# Side-chain swaps in an antibody Fv against a colicin-like immunity protein

The target is the self-protective colicin-like immunity protein from Actinomycetes.

Target sequence: MVKLEPFLVLASAVAEGRISAAEFSVVCLPLYKNYPGPFPSHEQYEVATELFYVANDHYAGASDAPAGTLSDEQVRAAAAEIAERMRSLLQ

Starting Fv, numbered sequentially along each chain: VH: QVQLQESGPGLVKPSETLSVTCTVSGGSIIGRFTYLGWIRQPPGKGLEWIGSIFDSDYTKYNPSLKSRVTISVDTSKNQFSLKLSSVTAADTAVYYCARRDFADVVYGGGYHTRLSFHWGQGTLVTVSS VL: DIQMTQSPSTLSASVGDSVTITCRASQSVINRLAWYQQKPGKAPKLLIYKAANLESGVPSRFSGSGSGTEFTLTISSLQPDDFATYYCQQYRYDEWTFGQGTKLEIK

Here is the predicted structure of the unmutated complex.
Amino acid sequence: MVKLEPFLVLASAVAEGRISAAEFSVVCLPLYKNYPGPFPSHEQYEVATELFYVANDHYAGASDAPAGTLSDEQVRAAAAEIAERMRSLLQ
Amino acid sequence: QVQLQESGPGLVKPSETLSVTCTVSGGSIIGRFTYLGWIRQPPGKGLEWIGSIFDSDYTKYNPSLKSRVTISVDTSKNQFSLKLSSVTAADTAVYYCARRDFADVVYGGGYHTRLSFHWGQGTLVTVSS
Amino acid sequence: DIQMTQSPSTLSASVGDSVTITCRASQSVINRLAWYQQKPGKAPKLLIYKAANLESGVPSRFSGSGSGTEFTLTISSLQPDDFATYYCQQYRYDEWTFGQGTKLEIK
């Protein structure tokens, strides 16, 4: 059973400026892709998947990044909203 | 290359069950992060999402159809299917299956994925007496 | 659910014109917005995803922009092949929702 808390920690950290959007992306991508087993609920799976997509669309200054890349500020804003939803699901 | 092909009955009588099957080739239907969806389009009208299954496990249905719809996966045939019960003329539509996948790419030393979307060609199902 | 509203519903234009179609979401979809082209009897063809990312093989005269709740599809220098119906679609959530469509007609 996959826990939501590690994703909440990452989302909160980037939203609050404790880590950069680049650091968030580098850590979140393998965390989500290699996380074993199912989430406890469909709602937890959805919100974790949204966070993965935010990380996936941030290309840390890569010169060959595709169009539709999220800026640092867009990452932080999306992560803040997602973190709030994660906190609500864990209460 | 992933390809999707719908197979349906063409004609269904009112009150019966409409069944459409999507056969996937060029990629496994089983996979983490694979989105499989059903969308329909009544003649001359817009697109309506019917339901989806994500990661072979997480199923959602359009609330307006939820009481009548079932989506299922047959992993041995690499197929997923739609059943819609108690049909009426309002259910006449072209039925599309769709798939959203990831393909790994590397940017700036990280491991990102590129989303890819695939649609079937559509199959018309007519509900008529 | 997220409602997607396109405008205009119908658009008349001539070959060589530039046109813009808008799509509004009832709540933020971040950049999870796709644009499709559909011709009669055919499946929707993906043009753009992530609001601005052009799908492979799509001509560069198509462009997309926007984020959050407001998005645009721009087609510059219209070609005869571009007269079709266009749909926006959000995919932020598993429940995909589509705009009602914009029919682009030759003037």
């Amino acid at each position: 059973m996959v826990k939501l808390e590690p994703f909440l920690v990452l989302a909160s950290a980037v939203a609050e400026g404790r880590i950069s959007a680049a650091e968030f992306s580098v850590v979140c991508l393998p965390l989500y892709k290699n996380y074993p087993g199912p989430f406890p609920s469909h709602e937890q799976y959805e919100v974790a998947t949204e966070l993965f997509y935010v990380a996936n669309d941030h290309y840390a200054g890569a010169s060959d990044a595709p169009a539709g890349t999220l800026s640092d500020e867009q990452v932080r804003a999306a992560a803040a909203e997602i973190a709030e939803r994660m906190r609500s699901l864990l209460q | 290359q992933v390809q999707l092909q719908e197979s349906g009955p063409g004609l269904v009588k009112p009150s019966e069950t409409l069944s459409v099957t999507c056969t996937v080739s060029g990629g496994s239907i089983i996979g983490r992060f694979t989105y499989l969806g059903w969308i329909r389009q009544p003649p001359g009208k817009g697109l309506e999402w019917i339901g989806s299954i994500f990661d072979s496990d997480y199923t959602k249905y359009n609330p307006s159809l939820k009481s009548r719809v079932t989506i299922s996966v047959d992993t041995s045939k690499n197929q997923f299917s739609l059943k819609l019960s108690s049909v009426t003329a309002a259910d006449t539509a072209v039925y599309y299956c769709a798939r959203r996948d990831f393909a790994d790419v590397v940017y700036g030393g990280g491991y990102h994925t590129r989303l890819s979307f695939h649609w079937g060609q559509g199959t018309l199902v007519t509900v008529s007496s | 659910d997220i409602q997607m509203t396109q405008s205009p519903s119908t658009l008349s234009a001539s070959v060589g014109d530039s046109v813009t179609i808008t799509c509004r979401a009832s709540q933020s979809v971040i950049n999870r917005l796709a644009w499709y082209q559909q011709k009669p009897g055919k499946a929707p063809k993906l043009l753009i995803y992530k609001a601005a990312n052009l799908e492979s093989g799509v001509p560069s005269r198509f462009s997309g922009s926007g984020s959050g709740t407001e998005f645009t599809l721009t087609i510059s220098s219209l070609q005869p092949d571009d007269f079709a119906t266009y749909y926006c679609q959000q995919y932020r959530y598993d429940e995909w929702t589509f705009g009602q469509g914009t029919k682009l007609e030759i003037k």

All structures and outcomes here are computed predictions, untested by experiment.

## The helix bearing target Y45 and E50

If the binder undergoes VH D55L, its complex with the target is predicted to form about as readily. The CDR-H2 aspartate rests against target Y45 and hydrogen-bonds to it, whereas leucine finds no lasting partner. New hydrogen bonds, from the VH R32 backbone to target Y45 and from VL S67 to target Q74, may compensate. The starting design remains the baseline, the best design so far.

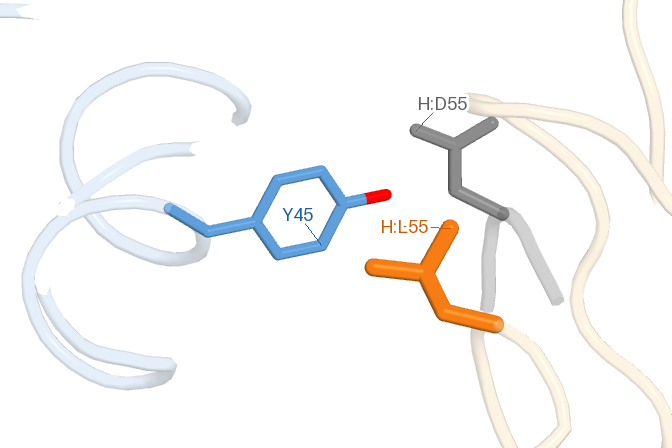
VH D55L beside target Y45, with the old side chain in gray, the new one in orange and the target in blue. In every panel, a dashed line is a polar contact in that particular model; the text follows the consensus of the predictions, so the two can differ.

Relative to this baseline, VH Y107S/VL R92M/VL D94E leaves predicted affinity about level. The serine gives up the tyrosine's packing against target Y59 and D64 to P66, and the methionine forfeits salt bridges to target E50 and E81. The pose shifts, however: VL E94 hydrogen-bonds to target H42 and E46, and VL R32 pairs with target E50. Gains plausibly offset losses, and none of the swaps is kept.

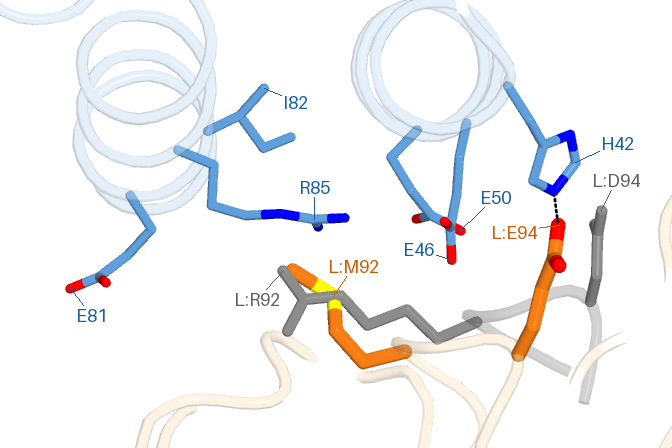
VL D94E and VL R92M with target H42, E46, E50, E81 and R85.

The next trial assesses VH D104E/VL Y93F, whose modelled binding is stronger than the baseline's. The CDR-H3 glutamate retains the salt bridge to target K33, while the CDR-L3 ring, now without its hydroxyl, only grazes target E50 and R85. VL A52 gains contact with target A67, but VH H112 loses target N56 and H58. These contacts do not readily explain the gain or assign it to either swap. Both enter the baseline.

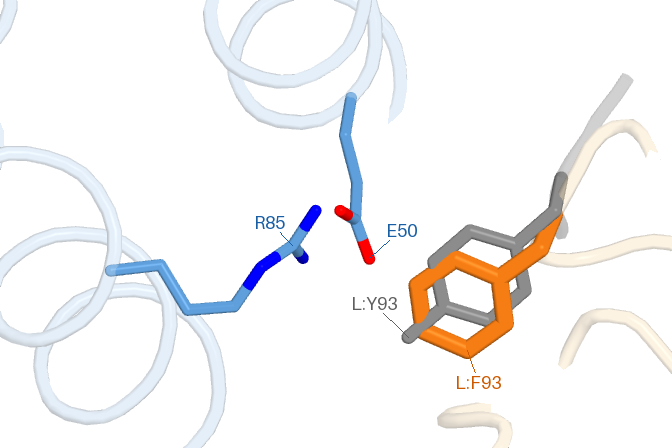
VL Y93F near target E50 and R85.

## The loop around target P66 and the aromatic patch at F52

In the VH H112M mutant, predicted binding is preserved. The CDR-H3 histidine lies against target Y59, whereas methionine only brushes target N56 and T69. Elsewhere, VL N31 loses its hydrogen bond to target D57 and VH F33 reaches target Y53. The histidine seems dispensable, and the baseline stands.

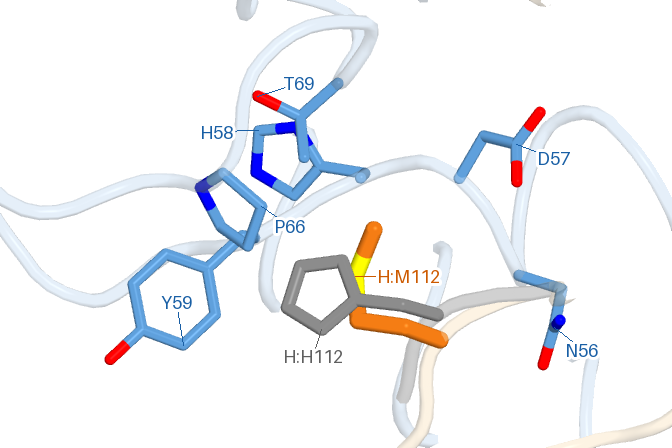
VH H112M among target N56, Y59, P66 and T69.

If the binder takes on VH F33A/VH K60R, the complex is expected to form far less readily. The CDR-H1 phenylalanine covers target Y32 and F52, which alanine can scarcely reach. In CDR-H2, arginine reproduces the lysine's packing with target H42 and salt bridge to E46, although VH D55 loses its hydrogen bond to target Y45. The missing ring is the likelier cause, but this trial cannot separate the swaps, and both are dropped.

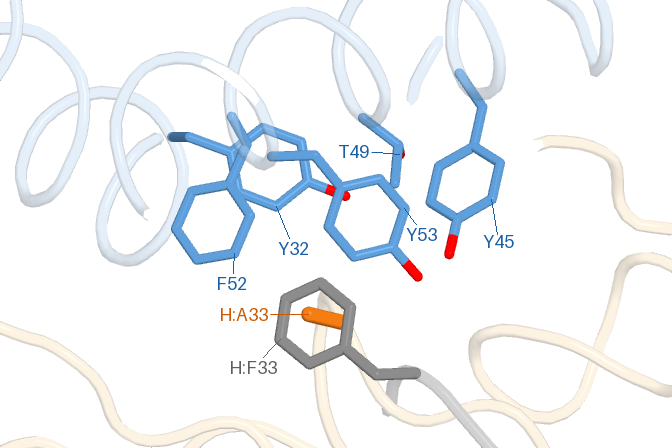
VH F33A with target Y32, Y45, T49, F52 and Y53.

Against the baseline, VH H112I raises predicted affinity. The residue trades contact with target Y59 for packing against P66, and VH E104 settles against target N56. A branched hydrocarbon may suit the nonpolar proline ring better than histidine or flexible methionine does. The gain comes despite the loss of the VL N31 bond to target D57 and the VL A52 contact with target A67. The swap is carried forward.

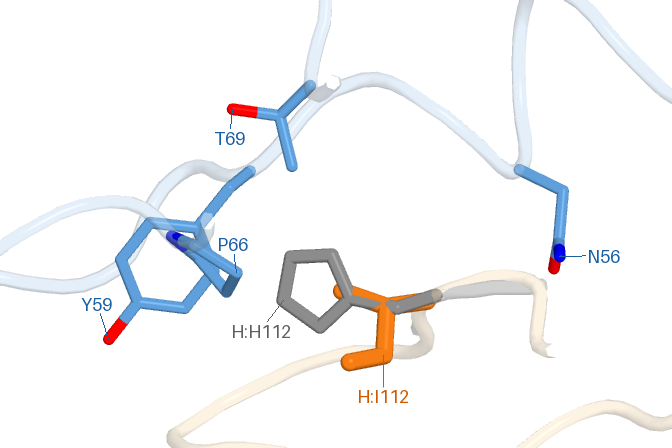
VH H112I with target N56, Y59, P66 and T69.

For the VH Y107F/VH I112Q/VL F93L variant, computed binding is weaker than that of the new baseline. The phenylalanine does not maintain the tyrosine's contacts with target Y59 and P66, and polar glutamine also leaves P66, merely skimming target N56. The leucine meets target E46. Releasing the proline may account for the decline, though no swap is isolated, and none is retained.

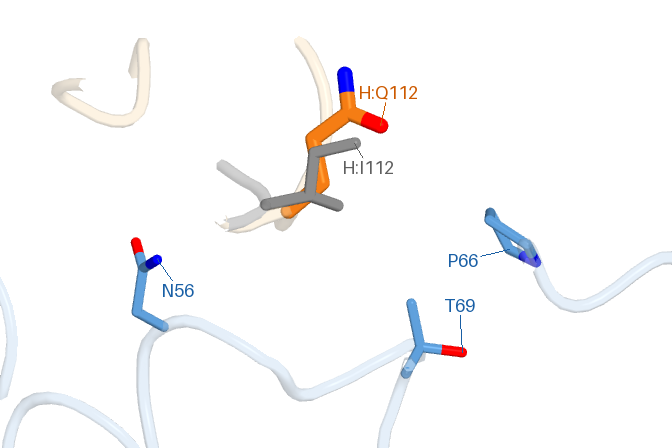
VH I112Q near target N56, P66 and T69.

## The surface facing CDR-L1 and CDR-L3

In mutant VH Y107R/VL I30W, predicted binding is greatly diminished. The arginine abandons target Y59 and P66. In CDR-L1, isoleucine fits against target L70 and A78, whereas tryptophan leaves L70 and spreads over E50, V54, A78 and I82. Since removing VH Y107 is tolerated in an earlier combination, the bulky indole is suspect, but the new charge could also contribute. The baseline is unchanged.

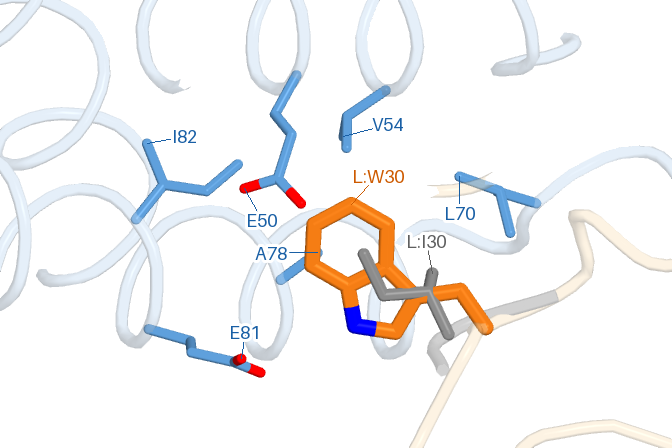
VL I30W among target E50, V54, L70, A78 and I82.

If the binder carries VL D94S, the modelled complex forms about as readily as before. Serine replaces a close approach of like charges with a hydrogen bond to target E46. This looks favorable, but VH Y111 loses contact with target L29, and the original repulsion may be mild. The swap is not adopted.

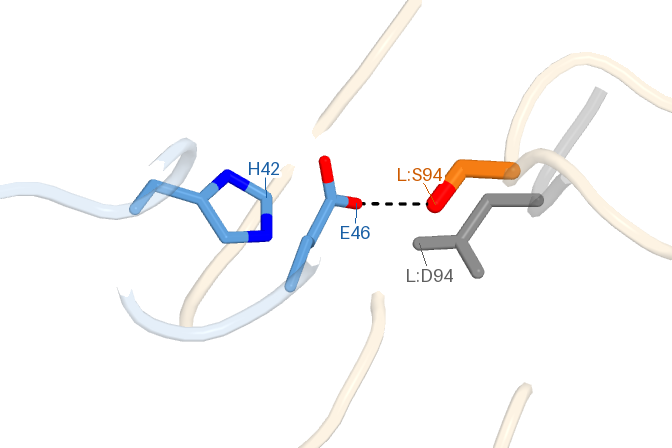
VL D94S beside target H42 and E46.

Compared with the baseline, VH R32L/VL R32K/VL F93V sharply lowers predicted affinity. Leucine cannot supply the VH arginine's hydrogen bond to target Y32. Lysine keeps the VL arginine's salt bridge to target D57 but loses its bond to the backbone of target Y53, while valine, like the phenylalanine, makes only glancing contact. Arginine's ability to donate several hydrogen bonds may matter at either site, although VH F33, VH D55 and VH E104 also lose contacts. All three swaps are discarded.

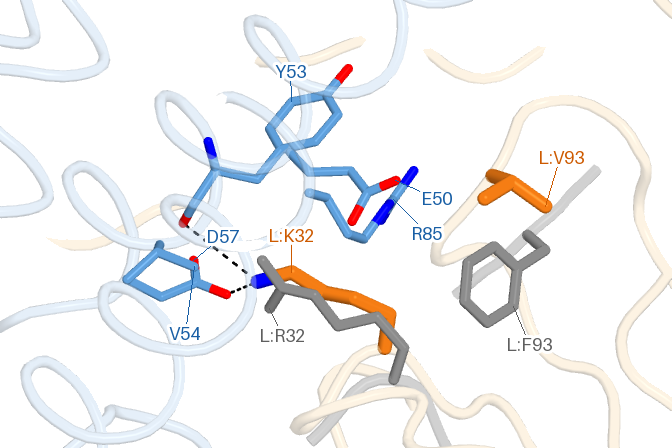
VL R32K and VL F93V with target E50, Y53, D57 and R85.

## Target Y53 and the acidic residues along its helix

The variant assessed next is VH D55Y/VH F102R/VH T113S, and its predicted binding is on par with the baseline's. The tyrosine lies against target Y45 without the aspartate's hydrogen bond. In CDR-H3, arginine preserves packing with target F52 and Y53 but brings its charge near K33, and serine bonds to target N56 where threonine also reaches D57. New VH R32 bonds to the target backbone may balance the lost salt bridge between VH K60 and target E46. The baseline stays.

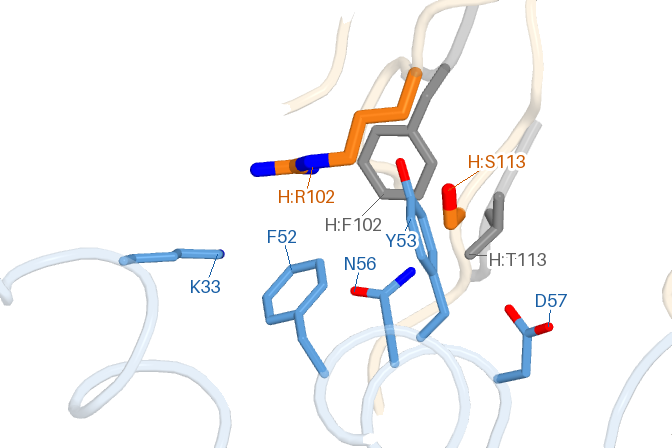
VH F102R and VH T113S with target K33, F52, Y53, N56 and D57.

For mutant VL R32Y/VL R92E, computed binding is severely diminished. In the baseline, VL R32 pairs with target D57, and VL R92 with target E50 and E81. No reliable pose emerges for the variant, so its contacts cannot be described. Removing one positive charge and reversing another opposite an acidic surface is a plausible cause, and the pair is set aside.

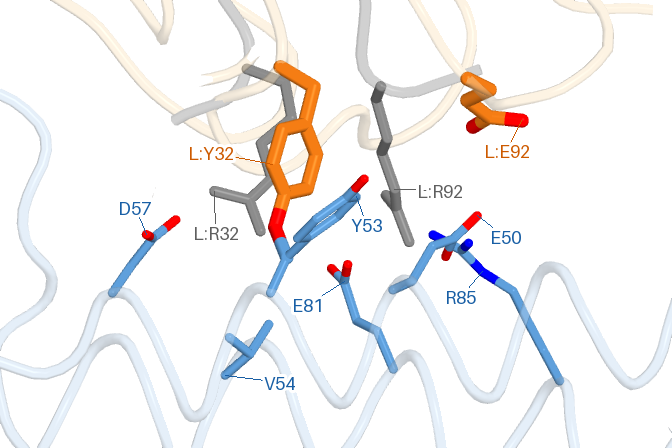
VL R32Y and VL R92E with target E50, Y53, D57, E81 and R85.

If the binder undergoes VH F102G, the complex is predicted to form less readily. Glycine has no side chain to cover target F52 and Y53, and VH Y107 also lets go of target Y59 and P66. The position appears to need bulk, and glycine may additionally loosen CDR-H3. The baseline keeps its phenylalanine.

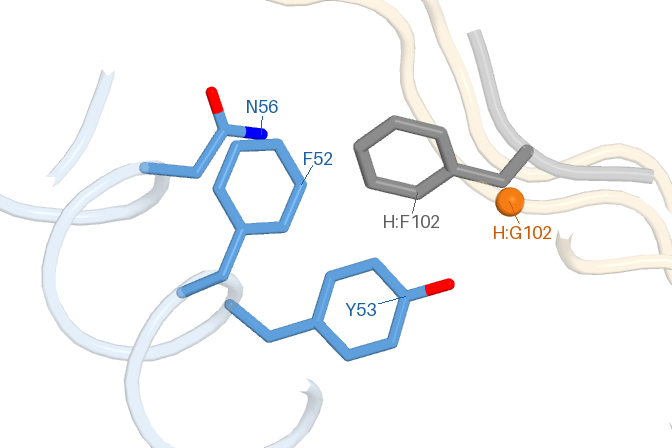
VH F102G beside target F52, Y53 and N56.

On its own, VH K60R holds predicted affinity near baseline and is not retained. Either basic side chain forms the salt bridge to target E46. Although the baseline has since acquired VH I112, this result points to VH F33A as the main source of the earlier pair's large loss.

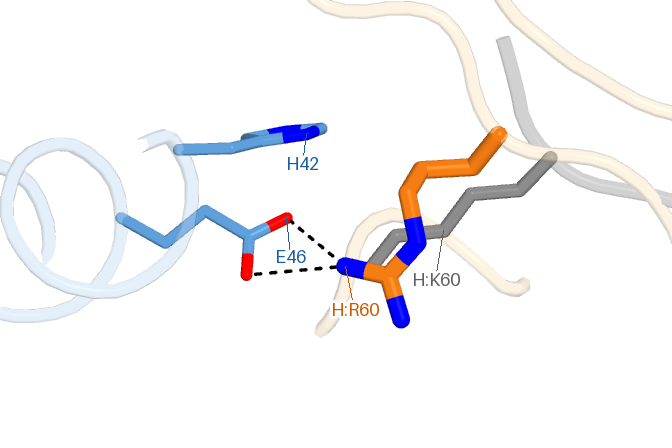
VH K60R near target H42 and E46.

The VH F102R/VH T113S/VL N53V variant is predicted to bind more strongly than the baseline. Here the arginine lies against target Y53, hydrogen-bonds to N56 and forms a salt bridge with D57, while the serine bonds to target D57 alone. In CDR-L2, valine sits against target A67, which asparagine only grazes. The two VH swaps bring no gain alongside VH D55Y, so the benefit could reflect the valine's nonpolar contact, the retained VH D55 or the arginine's different placement. All three swaps are kept.

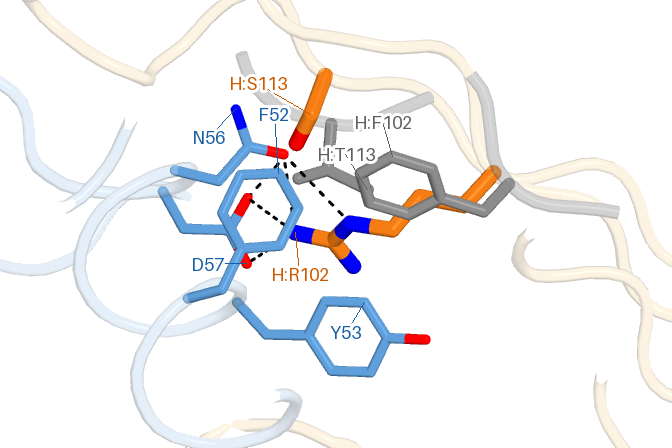
VH F102R and VH T113S with target F52, Y53, N56 and D57.

## The interface as a whole

The best design overall is VH F102R/VH D104E/VH H112I/VH T113S/VL N53V/VL Y93F. Its interface is modelled with confidence, and its predicted binding is far better than that of the start.

Final sequence: VH: QVQLQESGPGLVKPSETLSVTCTVSGGSIIGRFTYLGWIRQPPGKGLEWIGSIFDSDYTKYNPSLKSRVTISVDTSKNQFSLKLSSVTAADTAVYYCARRDRAEVVYGGGYISRLSFHWGQGTLVTVSS VL: DIQMTQSPSTLSASVGDSVTITCRASQSVINRLAWYQQKPGKAPKLLIYKAAVLESGVPSRFSGSGSGTEFTLTISSLQPDDFATYYCQQYRFDEWTFGQGTKLEIK

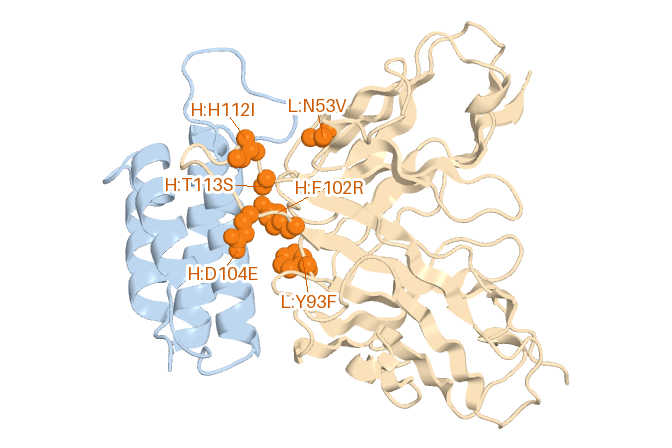
The whole final complex, with the target in pale blue, the binder in pale orange and side chains that differ from the start as orange spheres.

The predictions favor a binder that meets the target's acidic helix with basic side chains. VH R102, VL R32 and VL K50 converge on target D57, VL R92 pairs with target E50 and E81, and lysine or arginine at VH 60 serves target E46. Target K33 takes an acidic partner at VH 104.

They also favor aromatic cover, with VH F33 over target Y32, T49, F52 and Y53, and VH F54 and VH Y58 against target Y45. Modest branched side chains suit the target's loop, with VL I30 at target L70 and VL V53 at target A67. Isoleucine is the preferred residue tried at VH 112, although its contact with target P66 is not evident in the final model. VH 55 and VL 94 tolerate change.

The predictions argue against stripping the side chain from VH 33 or VH 102. On the less certain evidence of combined swaps, they also disfavor tryptophan at VL 30, glutamine at VH 112, an acid at VL 92, and replacing either VH R32 or VL R32.